Designing a Minibinder for a DUF2383 Domain-Containing Protein

How can one small protein cover exposed nonpolar side chains while accommodating the acidic and basic groups among them? That is the problem posed by this mostly helical site on a DUF2383 domain-containing protein from Alienimonas. All structures and binding effects here are computed, not measured.

Target sequence: MSYKTVRELFEHVGRWQKRVEEFCEDVADRSANDRTSAMMNYFAGHERELGRILNEYPKTERAGVLDTWIQHTSEDDVRTFFQKADLDPDQPLDEATATVVEFDDRLRDMYRTLSESSQVPPRVQAVFQNLLEAQEWQTLRNSWSASDSEQYSEGVA

Starting binder, a two-helix protein of 64 residues: MSDEEFFKFFKTFDEIKESIRKAADDYIKKSGNSPQVKKIVKQLRELYRTVTRIFIKIMVKLIN

Folding the sequences together gives this model.
Amino acid sequence: MSYKTVRELFEHVGRWQKRVEEFCEDVADRSANDRTSAMMNYFAGHERELGRILNEYPKTERAGVLDTWIQHTSEDDVRTFFQKADLDPDQPLDEATATVVEFDDRLRDMYRTLSESSQVPPRVQAVFQNLLEAQEWQTLRNSWSASDSEQYSEGVA
Amino acid sequence: MSDEEFFKFFKTFDEIKESIRKAADDYIKKSGNSPQVKKIVKQLRELYRTVTRIFIKIMVKLIN
Repeated sequence: MSYKTVRELFEHVGRWQKRVEEFCEDVADRSANDRTSAMMNYFAGHERELGRILNEYPKTERAGVLDTWIQHTSEDDVRTFFQKADLDPDQPLDEATATVVEFDDRLRDMYRTLSESSQVPPRVQAVFQNLLEAQEWQTLRNSWSASDSEQYSEGVA
Repeated sequence: MSDEEFFKFFKTFDEIKESIRKAADDYIKKSGNSPQVKKIVKQLRELYRTVTRIFIKIMVKLIN
């Protein structure tokens, strides 16, 4: 069984979240429908905030957790999503929405699996539990409410 | 549905989601974070996700 570090996983997740954010922004920018643009910008803001949460984690985490080895297959469901997904910004809203929802579901499932894995040390399980909770509490946060990452980072995590 | 009603619905829905999250925070603050409290808070998180998915389906339908 091959292994990777938590640090490497976070680097991959960060890149995936950025790709989905950019996909949403591209759909929003190309749409002539203001409601479609509003909804896709809402999704983009959501991915942007989750990316910020992930990026802040290395600054506050001890190197021992980030350098912990986990099974390299832990990210397989998310990786296969990107291998199959059509991130074409000209696709209709239904398909673009399904793409974002599928990505969020697979990422959430990955975090849950790692948070519950007996092969992952308890300190590292706790990191993934925190990310799971952030994912679940920040799913598709409304940009109308003036995004305030301090509320989410202070209140729950 | 008018654009004003659409964007008002969008805002109202976010307020509902925040009420669920706030209720979970308040419950932990009042009750501590025992296994029983964690189970109830997990159920509130699942409710939050379910409500969010219903919102997305409705919004896509209203846009299309």

Each design makes substitutions in the reference, the best binder so far. Residues belong to the binder unless assigned to the target.

Problem: What does Phe55→Leu/Ile63→Pro do to the starting binder?

Solution: The pair is predicted to be neutral and is not kept. In the second helix, position 55 loses target Tyr42, while position 63 trades packing against target Arg35, Thr36, Met39 and Leu93 for a backbone hydrogen bond to that arginine. The binder shifts, and new first-helix contacts may compensate.

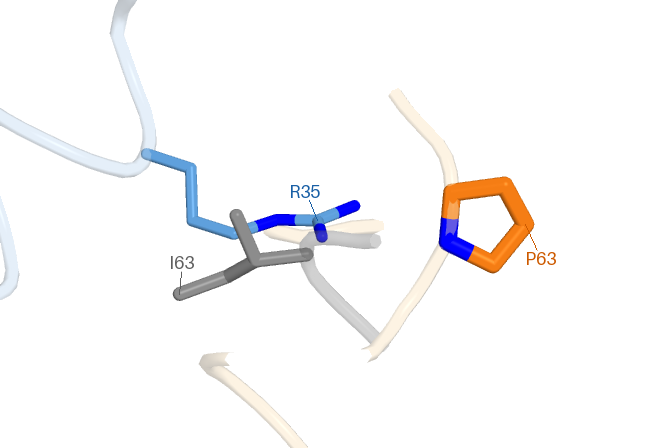
Ile63→Pro near target Arg35, with the old binder overlaid on the new pose (old side chain gray, new orange, target blue). In every panel, a dashed line is a polar contact in that particular model; the text goes by what most predictions agree on, which may be fewer bonds.

Problem: How does Lys17→Glu/Arg21→Asn fare?

Solution: Predicted affinity is far lower. In the reference's first helix, Lys17 hydrogen-bonds to target Tyr42 and Arg21 lies against target Trp137. The variant cannot be placed reliably, so blaming the loss of these interactions is an inference.

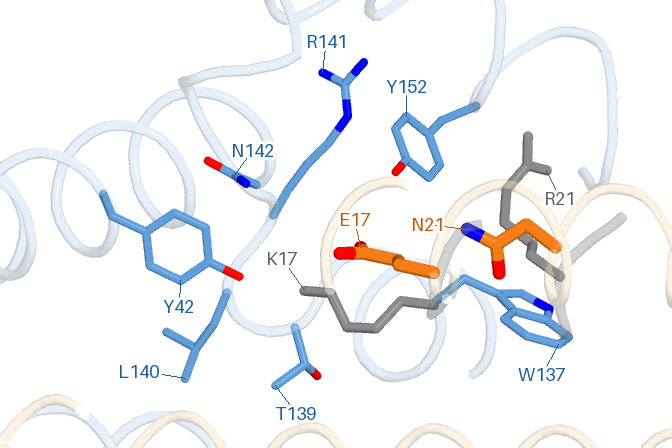
Lys17→Glu/Arg21→Asn superimposed on the earlier pose, near target Tyr42 and Trp137.

Problem: What follows from Asp3→Glu/Ala24→Phe?

Solution: Predicted affinity is about unchanged, and the reference stands. At opposite ends of the first helix, Glu3 preserves the salt bridge to target Arg35, and Phe24 meets target Trp137 as alanine does. Neither larger side chain finds a new partner.

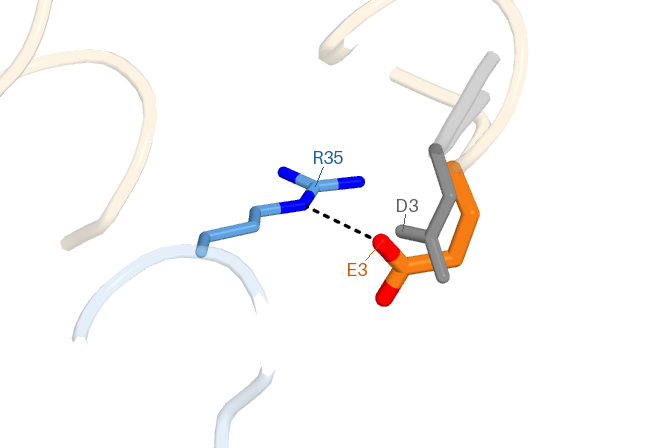
Asp3→Glu beside target Arg35, with the old binder overlaid on the new pose.

Problem: How does Ser2→Thr/Phe6→Trp affect the interface?

Solution: The modelled interface improves, making this the reference. Thr2 keeps the backbone hydrogen bond to target Arg35. Where Phe6 contacts only that arginine, Trp6 also covers target Ala38 and Met39. Its broader ring plausibly buries more nonpolar surface, although neither substitution is tested alone.

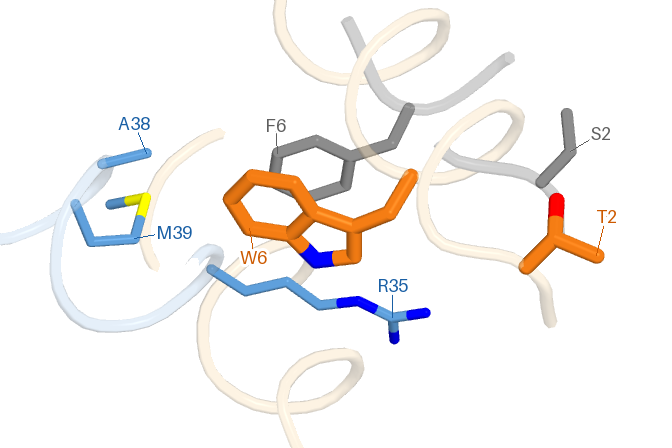
Ser2→Thr/Phe6→Trp with target Arg35, Ala38 and Met39.

Problem: What happens with Trp6→Glu/Phe7→Tyr?

Solution: This is predicted to be severely damaging. Glu6 forms a salt bridge with target Arg35 but gives up target Ala38 and Met39. Position 7 leaves target Asp34 and Ala38 and only grazes target Asp148 as the binder moves. An added charge pair apparently cannot replace the lost packing.

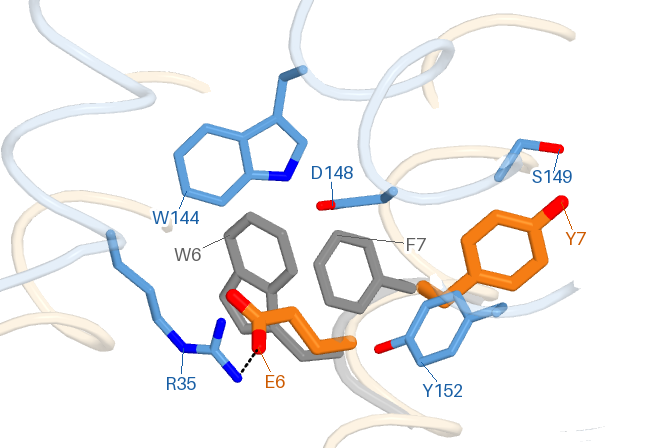
Trp6→Glu/Phe7→Tyr near target Arg35, Trp144 and Asp148, with the old binder overlaid on the new pose.

Problem: How does Phe10→Lys/Lys38→Gln/Leu44→Phe compare?

Solution: Predicted affinity is higher, and all three are carried forward. The direct contacts do not explain why: Phe10 rests against target Met39 and Tyr42, which Lys10 merely brushes, position 38 has no lasting partner, and position 44 still just skims target Trp137. A new salt bridge from Asp25 to target Arg141 may contribute.

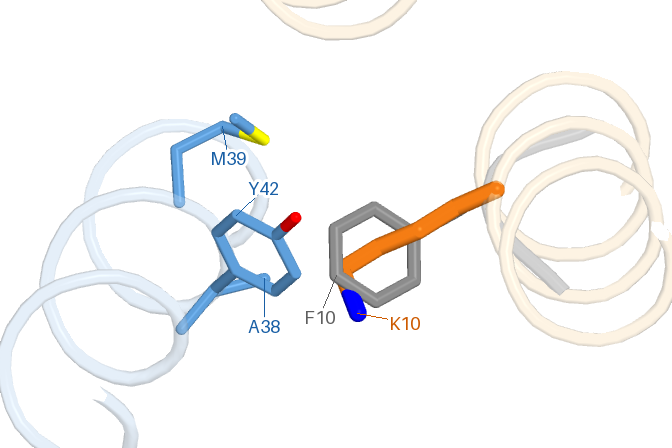
Phe10→Lys near target Ala38, Met39 and Tyr42, with the old binder overlaid on the new pose.

Problem: What comes of Lys17→Ile/Arg45→Ile/Arg49→Ser?

Solution: The modelled interface deteriorates sharply. Position 17 loses its hydrogen bond to target Tyr42, and the binder repositions. On the second helix, salt bridges disappear from Arg45 to target Glu133 and Glu136, and from Arg49 to target Asp105. Ile45 and Ser49 still touch this acidic patch, suggesting that contact without complementary charge is insufficient.

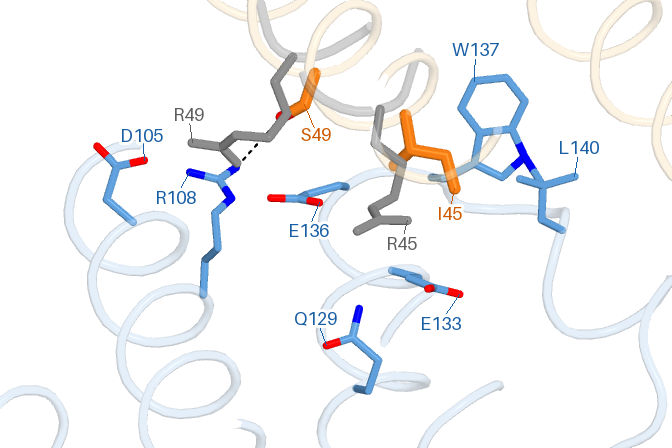
Arg45→Ile/Arg49→Ser with target Asp105, Arg108, Glu133, Glu136 and Trp137.

Problem: What is the effect of Ile28→Val/Arg45→Tyr?

Solution: The pair is predicted to be deleterious. Position 28 loses only marginal contacts. Tyr45 lies against target Glu136 and Trp137 but cannot reproduce arginine's salt bridges, and Arg49 also loses its bridge to target Asp105. The missing charge pairs seem the likelier cause.

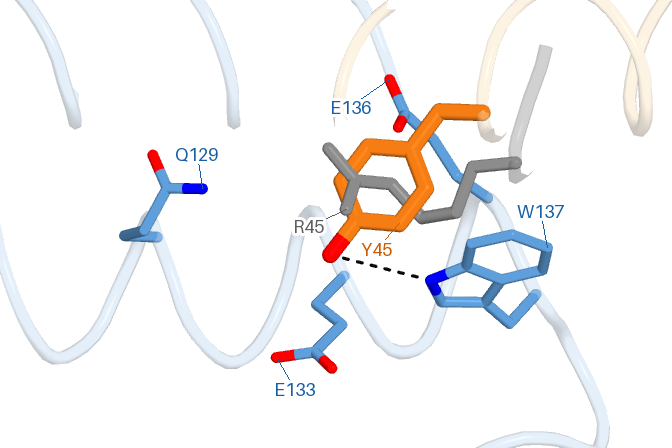
Arg45→Tyr with target Gln129, Glu133, Glu136 and Trp137.

Problem: How does Arg21→Glu/Arg45→Leu/Ile63→Val perform?

Solution: Predicted affinity is lower. Glu21 and Leu45 both retain target Trp137, and Glu21 hydrogen-bonds to target Thr139. However, position 45 forfeits its salt bridges, Val63 falls short of target Met39, and Asp25 parts from target Arg141. Any of these losses could matter.

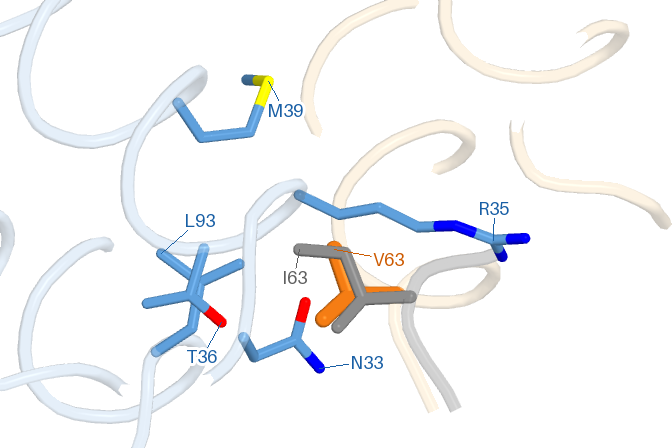
Ile63→Val among target Arg35, Met39 and Leu93.

Problem: What results from Met1→Gln/Trp6→Asp/Ile63→Asn?

Solution: The combination is predicted to be highly deleterious. In the reference, Met1 bonds through its backbone to target Arg35, while Trp6 and Ile63 both cover target Arg35 and Met39. Small polar replacements probably cover them poorly, but no dependable placement is available to confirm this.

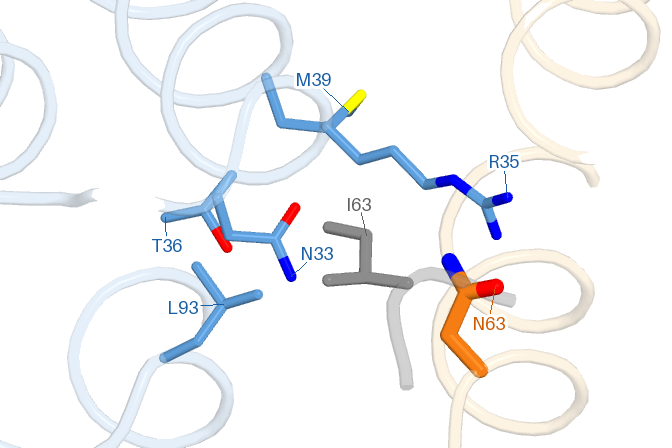
Ile63→Asn superimposed on the earlier pose, near target Arg35, Met39 and Leu93.

Problem: What does Met1→Phe/Asn33→Arg/Arg49→Asp do?

Solution: Predicted affinity is much lower. Phe1 preserves the backbone bond, and loop position 33 loses only a glancing contact. Asp49 pairs with target Arg108, replacing a like-charge encounter, but sacrifices the bridge to target Asp105. An acid may be unwelcome so near target Asp105 and Glu136. Asp25 also loses target Arg141.

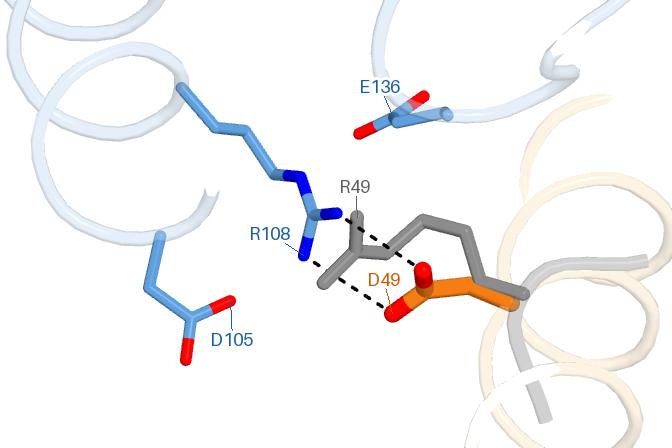
Arg49→Asp with target Asp105, Arg108 and Glu136.

Problem: How does the interface respond to Asp14→Lys/Lys39→Leu?

Solution: The modelled interface deteriorates. Asp14 only brushes target Tyr42, and neither replacement holds a target contact, so the cause may be indirect. The binder shifts, and Trp6 comes away from target Ala38 and Met39.

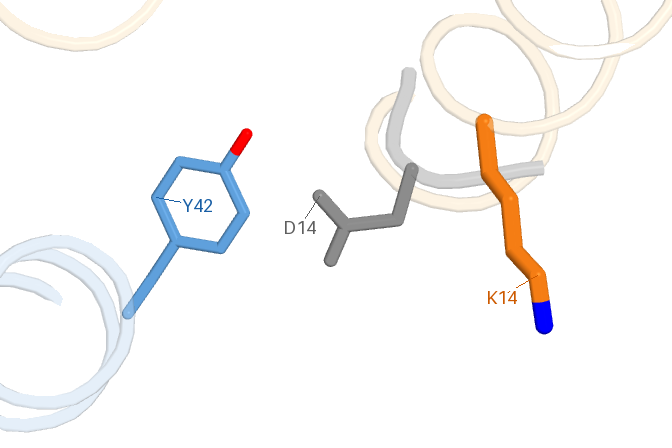
Asp14→Lys near target Tyr42.

Problem: What happens with Phe55→Met/Ile63→Ala?

Solution: This design is predicted to be advantageous and becomes the reference. Met55 keeps target Tyr42 but releases target Met39. Ala63 gives up target Met39 and Leu93, stays against target Arg35 and gains a backbone hydrogen bond to target Asn33. Val60 gains target Asp94 and Thr97, and Lys10 settles against target Tyr42. Less bulk may let these other residues fit better.

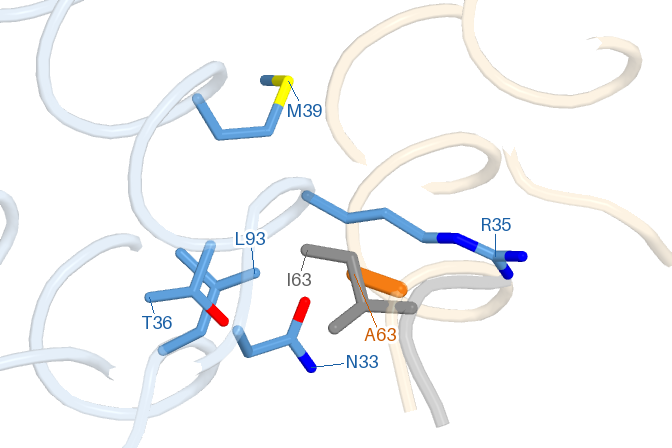
Ile63→Ala among target Asn33, Arg35, Met39 and Leu93.

Problem: How does Asp25→Glu/Thr52→Ser compare?

Solution: The pair is predicted to be tolerated, with no clear gain, and is not adopted. Asp25 has no persistent partner in this reference, and Glu25 finds none. Thr52 grazes target Tyr42 and Gln138, and Ser52 only the latter, so little seems at stake.

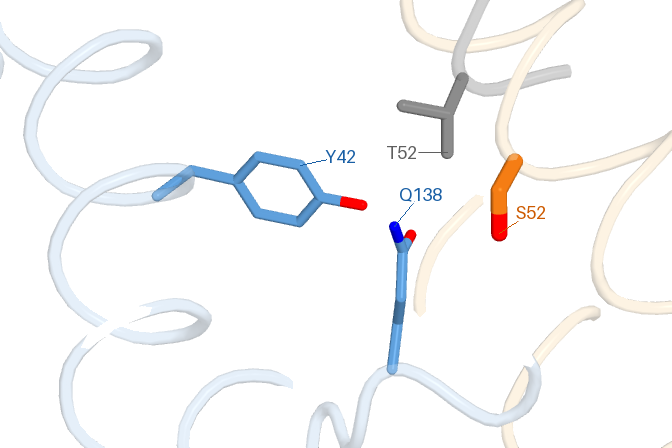
Thr52→Ser near target Tyr42 and Gln138.

Problem: What follows from Arg45→Lys/Arg49→Thr?

Solution: These substitutions are predicted to be damaging. Lys45 touches target Trp137 but, despite its charge, bridges to neither target Glu133 nor Glu136. Thr49 exchanges the bridge to target Asp105 for a hydrogen bond to the backbone of target Glu136. Arginine's reach and branched charged tip may matter alongside charge itself.

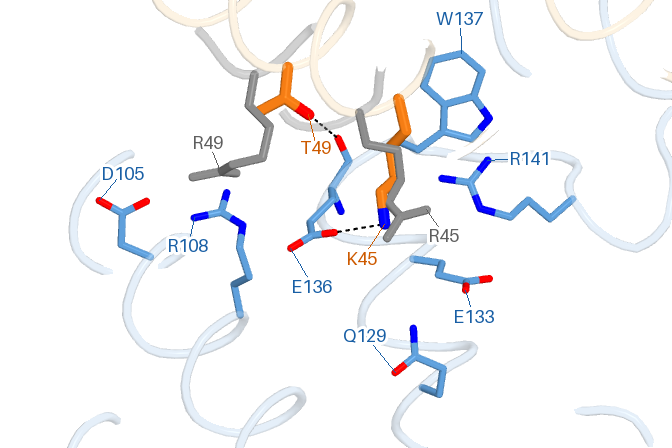
Arg45→Lys/Arg49→Thr with target Asp105, Glu133, Glu136 and Trp137.

Problem: How does Ile56→Phe/Ala63→Gly fare?

Solution: The modelled interface deteriorates greatly. Ile56 contacts target Phe43, while Phe56 also reaches target Met39, Tyr42 and Val101. Yet Lys10 and Met55 both lose that tyrosine, perhaps crowded out by the ring. Gly63 keeps its backbone bond but loses packing against target Arg35, and glycine may also loosen the helix end.

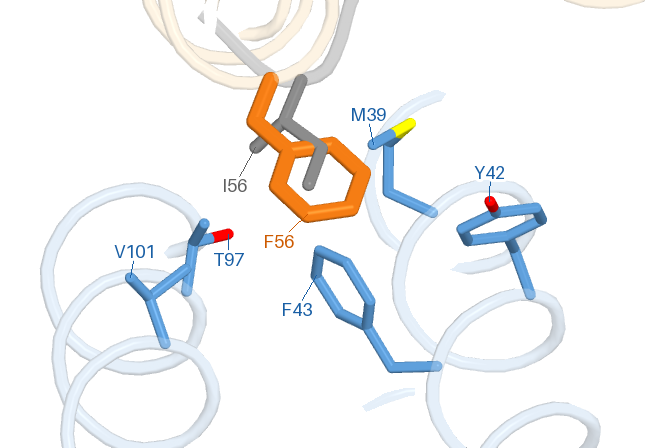
Ile56→Phe among target Met39, Tyr42, Phe43, Thr97 and Val101.

The best design overall carries Ser2→Thr/Phe6→Trp/Phe10→Lys/Lys38→Gln/Leu44→Phe/Phe55→Met/Ile63→Ala. Its interface is confidently modelled, and its predicted affinity is far higher than the starting binder's.

Final sequence: MTDEEWFKFKKTFDEIKESIRKAADDYIKKSGNSPQVQKIVKQFRELYRTVTRIMIKIMVKLAN

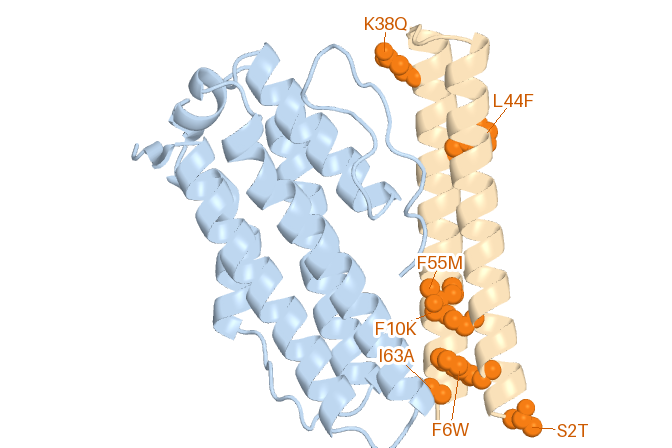
The final complex, with the target pale blue, the binder pale orange and side chains that differ from the start as orange spheres.

What does this target want? Because substitutions always come in groups, each position's preference is an inference. The predictions favor arginines at binder positions 45 and 49, facing target Glu133, Glu136 and Asp105: every design replacing either fares worse. They also favor a broad aromatic at position 6, with tryptophan covering target Arg35, Ala38 and Met39, and keeping the long basic side chains of Lys17 at target Tyr42 and Arg21 at target Trp137.

Toward the end of the second helix, the predictions favor modest nonpolar side chains: Met55 at target Tyr42, Ile56 at target Phe43, Val60 at target Leu93, Asp94 and Thr97, and Ala63 at target Arg35. They argue against acids at positions 6, 17 and 49, and against combining a bulky ring at 56 with glycine at 63. A new salt bridge or a wider contact is worth judging by the interactions it displaces.